# Nanobody changes at the surface of a glutaredoxin-related protein

The binder, a nanobody, covered a patch of helix and neighbouring loops where hydrophobic side chains lay among charged ones. This surface belonged to a glutaredoxin-related protein from unclassified Caudoviricetes.

Target sequence: MFKIYGRNGCSSCVQAKALLESKGIPLEYLSIGKDYDLQKFMSFNPSHKTFPLITRVVEGVEKYVGGLTELKEILK

Starting nanobody: EVQLQESGGGLVQAGGSLRLSCAASGRSISDSIVGWFRQAPGKEREFVAEISGSGDRTYYADSVKGRFTISRDNAKNTVYLQMNSLKPEDTAVYYCAAVSYDENGYLYWGQGTQVTVSS

Nothing was measured in the lab: all structures were computed, and each effect was judged from the predicted interface. Numbering is sequential along each chain and follows no antibody scheme.

At the start, the target's Leu38 was surrounded by binder residues Ile33, Phe37, Glu50 and Leu107. The nanobody's third binding loop, CDR3, used its backbone to hydrogen-bond with target Arg7, Lys49 and Phe51. Each mutant was compared with its parent, the best design at that point.

## R57Y and E103W

Together, R57Y and E103W were predicted to destabilize the complex. Arg57 in CDR2 had only grazed target Gly33, and Glu103 in CDR3 had only grazed target Arg7. The mutant could not be placed reliably, and such slight contacts did not explain the loss.

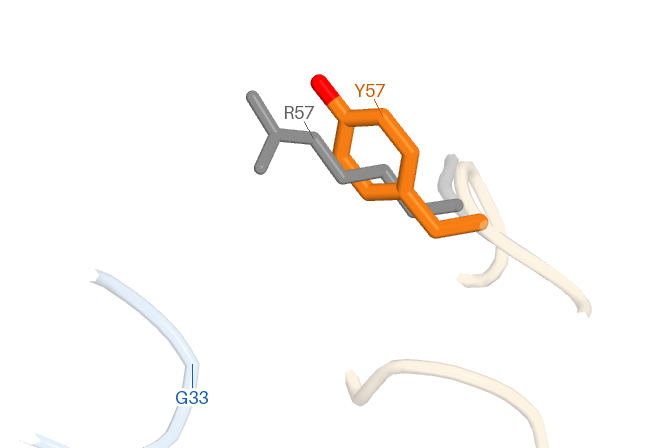
R57Y near target Gly33, with the old side chain gray, the new one orange and the target's residues blue. Here and below, any dashes link polar atoms that lie close in one sampled model; only those that persist from model to model count as bonds in the text.

## I33V and A97W

The modelled interface deteriorated with I33V and A97W. Ile33 in CDR1 had rested against target Ile32 and Leu38, while Ala97 in CDR3 just reached Leu38. Valine may have lost packing or tryptophan may have crowded the site, but the mutant's position was too uncertain to tell.

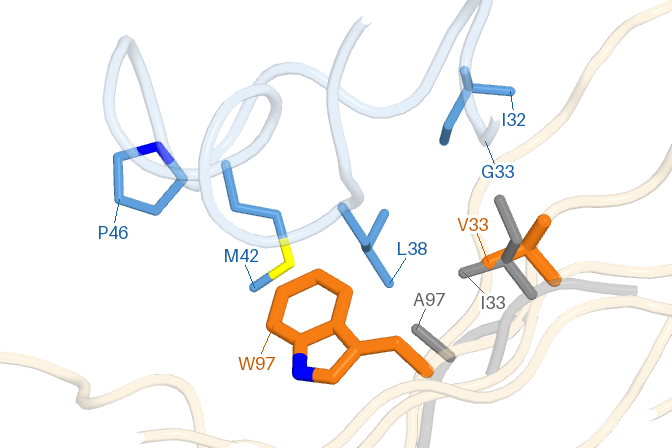
I33V and A97W with target Ile32, Gly33, Leu38, Met42 and Pro46.

## V34G

V34G was predicted to be deleterious. Val34 in CDR1 had made only marginal contact with target Leu38, and no dependable arrangement emerged for the mutant. Glycine may have loosened the nanobody's own structure beneath the loop.

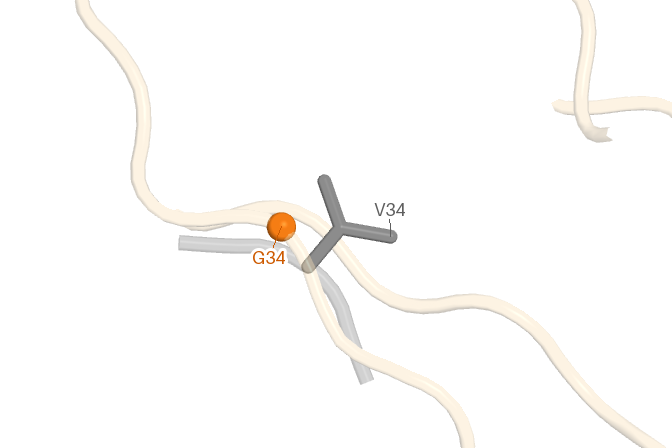
V34G, with no target residue near enough to be drawn.

## S100E

Predicted binding was weaker with S100E. Ser100 in CDR3 had hydrogen-bonded to target Arg7 through its backbone, which glutamate could in principle also do. The mutant's placement was uncertain, but a longer, charged side chain may have disturbed the loop's shape.

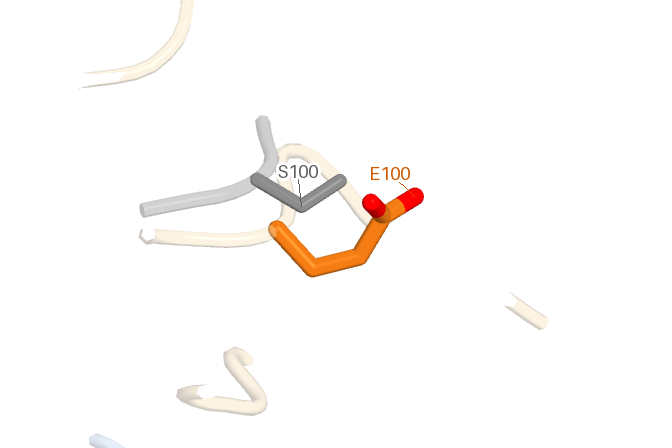
S100E, with no target residue within drawing range.

## G35S

G35S was predicted to destabilize the complex. Gly35 in CDR1 had lain just within reach of target Leu38. No trustworthy binding mode was found with serine, possibly because even a small side chain intruded on the leucine's space.

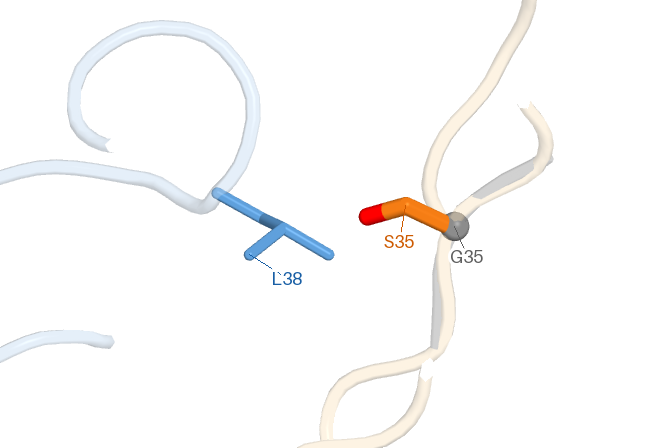
G35S laid onto the parent's pose, beside target Leu38.

## Y101I

With Y101I, the modelled interface deteriorated. Tyr101 in CDR3 had packed against target Arg7, whereas isoleucine's contacts could not be assigned. A branched aliphatic group may have been a poor substitute for a flat, hydroxyl-bearing ring beside arginine.

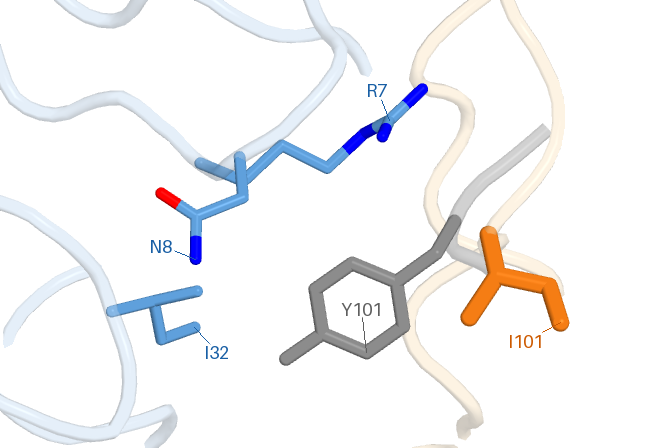
Y101I with target Arg7, Asn8 and Ile32.

## I33Q

I33Q was predicted to be beneficial, and this mutant replaced the starting design as the parent. Glutamine kept the contact with target Leu38 but lay against Gly33 in place of Ile32, and binder Val99 gained packing on Leu38. An uncharged polar tip plausibly suited the exposed backbone at the target's glycine, while the methylene groups still covered the leucine.

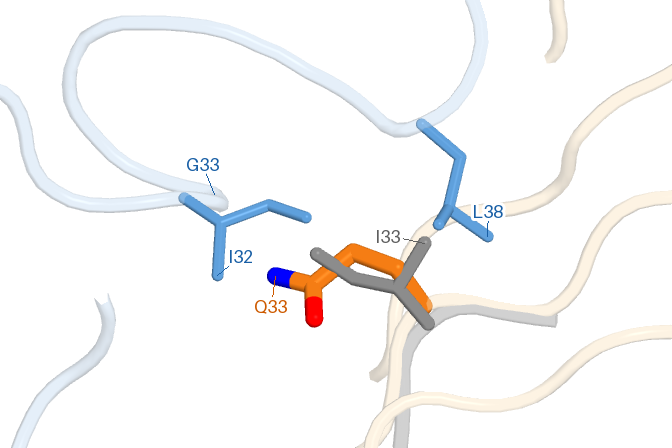
I33Q with target Ile32, Gly33 and Leu38.

## D102Q and L107Y

Predicted binding was far weaker with D102Q and L107Y, both in CDR3. Asp102 had made a backbone hydrogen bond to target Arg7. Leu107 had nestled among target Leu38, Phe41 and Lys49, pairing backbones with the lysine. Tyrosine may have been too large there, but the mutant had no reliable orientation and neither change was isolated.

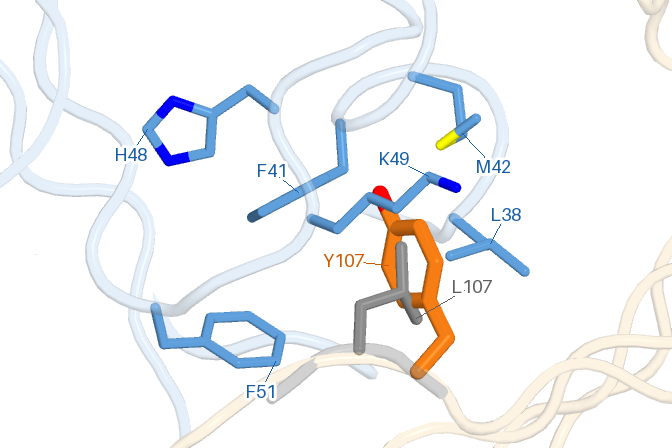
L107Y among target Leu38, Phe41, Met42, His48, Lys49 and Phe51.

## Y106I

Y106I was predicted to be strongly deleterious in this parent. Tyr106 in CDR3 had leaned on target Thr50, between two binder residues that paired backbones with the target. The mutant's geometry was unresolved, and the Thr50 contact alone did not explain so large an effect.

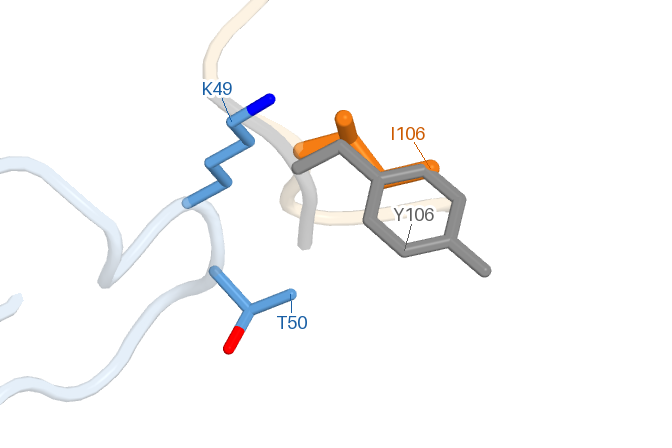
Y106I beside target Lys49 and Thr50.

## E50A and L107Y

The modelled interface deteriorated sharply with E50A and L107Y. Glu50 in CDR2 had sat near the like charge of target Asp37, but it also packed there and hydrogen-bonded to the backbone of Leu38 and Gln39. Alanine would remove those bonds along with any repulsion. This mutant, too, could not be docked convincingly, which cast suspicion on the recurring L107Y without proving it responsible.

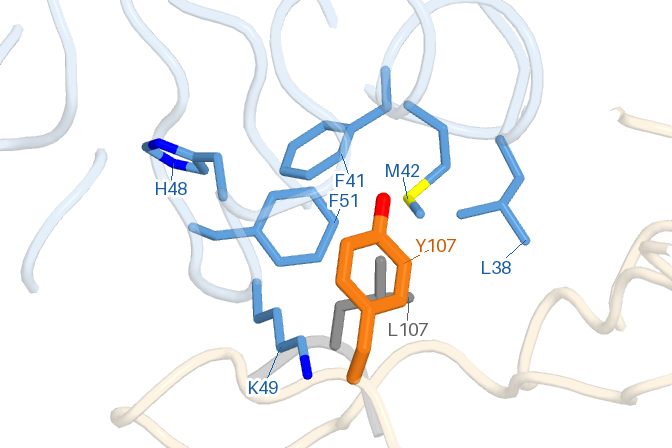
L107Y with target Leu38, Phe41, Met42, His48, Lys49 and Phe51.

## D102L

D102L was predicted to destabilize the complex severely. The bond from binder Asp102 to target Arg7 had used the binder's backbone, and leucine's contacts remained undetermined. Aspartate often supports tight turns, so its replacement may have altered how CDR3 presented that backbone.

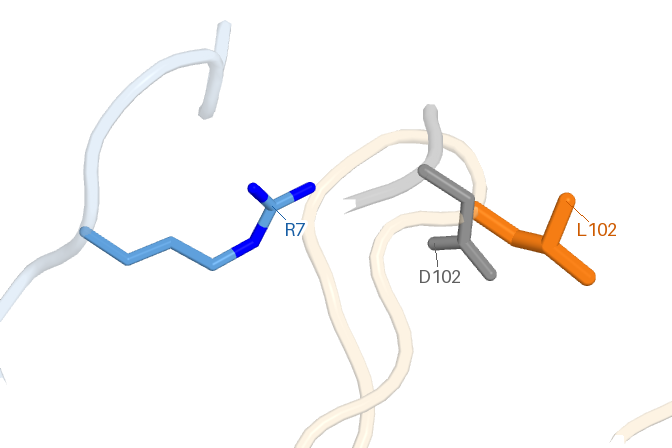
D102L next to target Arg7.

## Y106K

Y106K was predicted to be neutral, and the parent was kept. Lysine only brushed target Lys49, Thr50 and Phe51, giving up tyrosine's packing on Thr50. Elsewhere, binder Tyr59 gained packing and a hydrogen bond with target Asp37, which may have compensated.

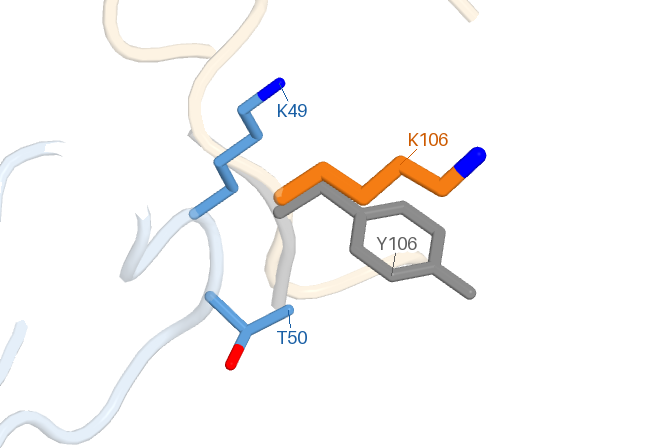
Y106K beside target Lys49 and Thr50.

## Q33D

Predicted binding became much weaker with Q33D. Binder Gln33 had spanned target Gly33 and Leu38, and no credible fit was obtained for aspartate. Since both isoleucine and glutamine had been accommodated, a short, charged group was probably ill suited to covering the leucine.

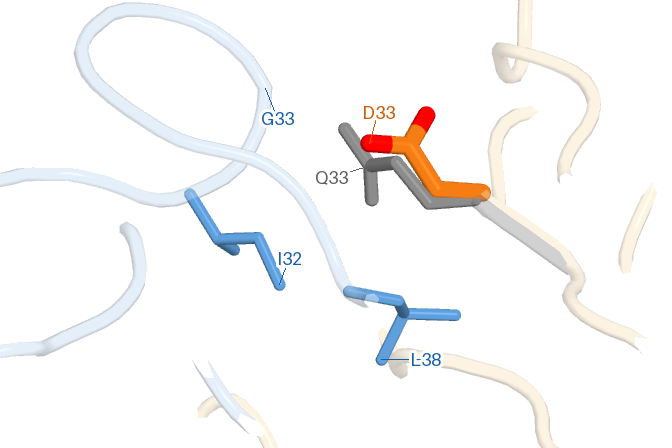
Q33D laid onto the parent's pose, with target Ile32, Gly33 and Leu38.

## G105E

The modelled interface improved with G105E, which joined I33Q in the parent. This CDR3 position kept its backbone pairing with target Phe51. The new side chain packed against target Cys10 and hydrogen-bonded to the backbone of Ser11 and Ser12 and to the Ser12 side chain. Those serines begin a helix, where free backbone amides tend to welcome a carboxylate, a likely reason for the gain.

Binder Val99 and Asn104 also gained contacts with target Arg7, and binder Leu107 traded packing on Lys49 for Phe51.

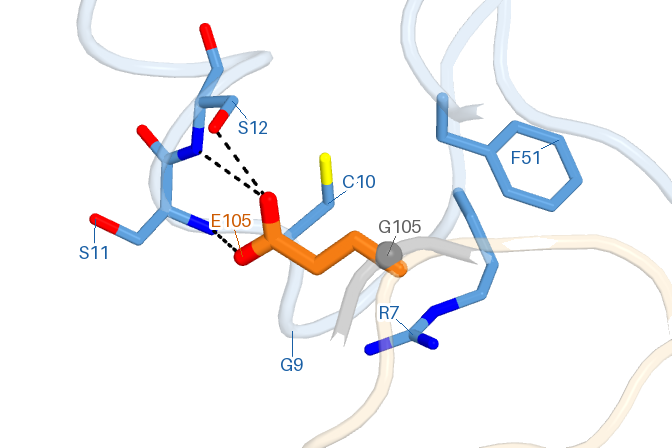
G105E with target Arg7, Gly9, Cys10, Ser11, Ser12 and Phe51.

## G35T and Y106M

The pair G35T and Y106M was predicted to be highly deleterious. Binder Gly35 had bordered target Leu38 and binder Tyr106 had rested on Thr50, but the new contacts could not be established. Crowding by threonine would agree with the G35S result, although methionine could also have contributed.

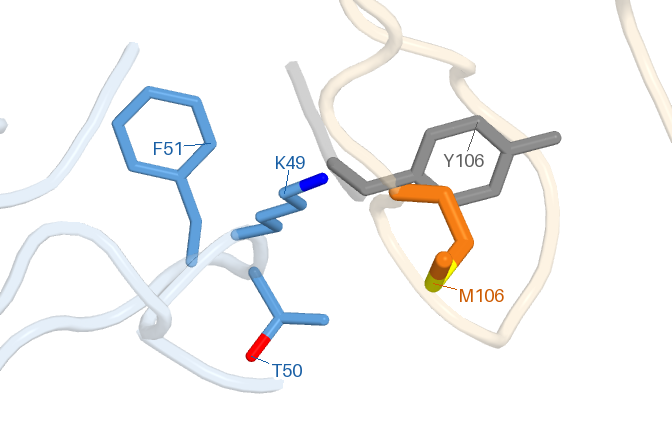
Y106M with target Lys49, Thr50 and Phe51.

## Y59F

Y59F left predicted binding essentially unchanged and was not carried forward. Tyr59 in CDR2 had scarcely reached target Asp37, while phenylalanine packed against it. The hydroxyl therefore seemed dispensable in this parent.

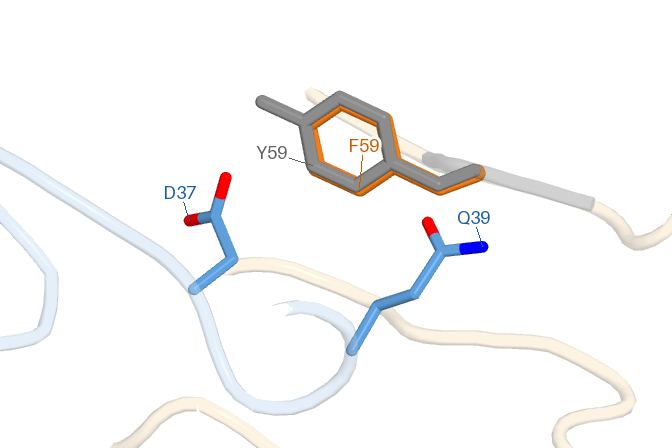
Y59F near target Asp37 and Gln39.

## Y101F

Y101F was predicted to destabilize the complex greatly. Binder Tyr101 had lain against target Arg7 and Asn8, and without its hydroxyl the nanobody could not be positioned with confidence. Together with Y101I, this suggested that the polar tip mattered, although no hydrogen bond from it had been identified.

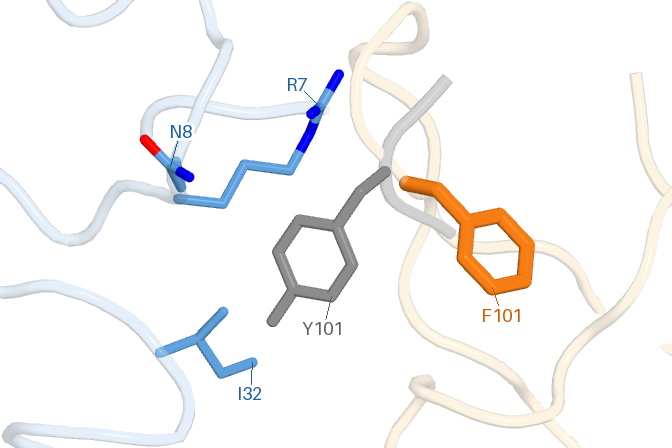
Y101F with target Arg7, Asn8 and Ile32.

## Y59I and Y106I

Predicted binding was stronger with Y59I and Y106I, and both were kept. Ile59 packed against target Asp37, which tyrosine had only skimmed, while Ile106 exchanged packing on Thr50 for glancing contacts with Lys49, Thr50 and Phe51. Binder Arg57 gained a salt bridge to Asp37, and Glu105 gained packing on target Ser12. Binder Val99 lost its packing on Arg7, as did Leu107 on Phe51.

A smaller residue at binder position 59 may have let Arg57 approach the aspartate. Y106I alone had been strongly deleterious in an earlier parent, so its effect probably depended on context, perhaps on anchoring by Glu105 or compensation by Y59I.

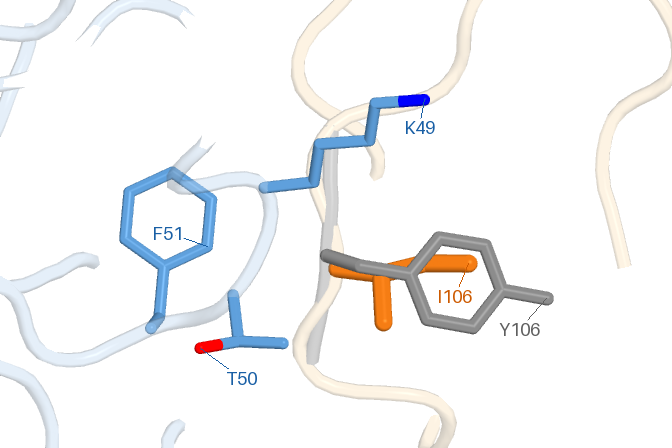
Y106I with target Lys49, Thr50 and Phe51.

## The resulting design

The best design carried I33Q, Y59I, G105E and Y106I. Its interface was modelled with confidence, and its predicted binding was far stronger than at the start.

Final nanobody: EVQLQESGGGLVQAGGSLRLSCAASGRSISDSQVGWFRQAPGKEREFVAEISGSGDRTIYADSVKGRFTISRDNAKNTVYLQMNSLKPEDTAVYYCAAVSYDENEILYWGQGTQVTVSS

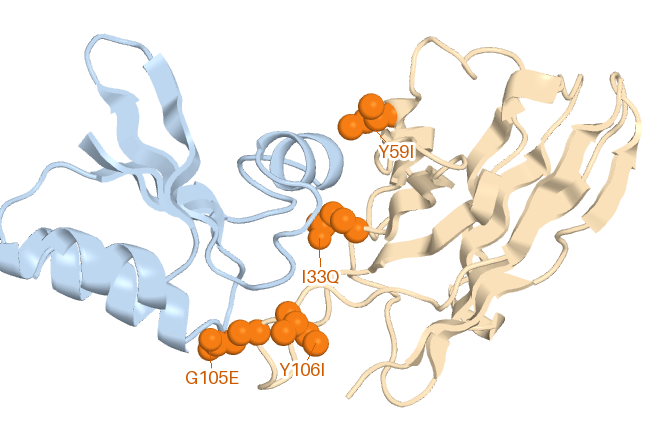
The whole final complex, with the target pale blue, the binder pale orange and the side chains that differ from the start as orange spheres.

## What the predictions favored

The predictions favored a hydrophobic cover over target Leu38, Phe41 and Met42, supplied by binder Phe37, Val99, Leu107 and Trp109, with neutral Gln33 at its edge. Around it they favored polar anchors: Glu105 at the target's Ser11 and Ser12, Glu50 at the backbone of Leu38 and Gln39, and Arg57 with Ile59 at Asp37. The CDR3 backbone bonded to target Arg7, Lys49 and Phe51, and the models preferred to retain Ser100, Tyr101 and Asp102 in that loop. Binder positions 59 and 106 allowed more variety, though 106 depended on the residue and its context.

The predictions argued against aspartate at binder position 33, glycine at 34, a side chain at 35 and loss of the Tyr101 hydroxyl. Bulky aromatics at 57, 97, 103 and 107 were also disfavored, though only on the evidence of paired changes.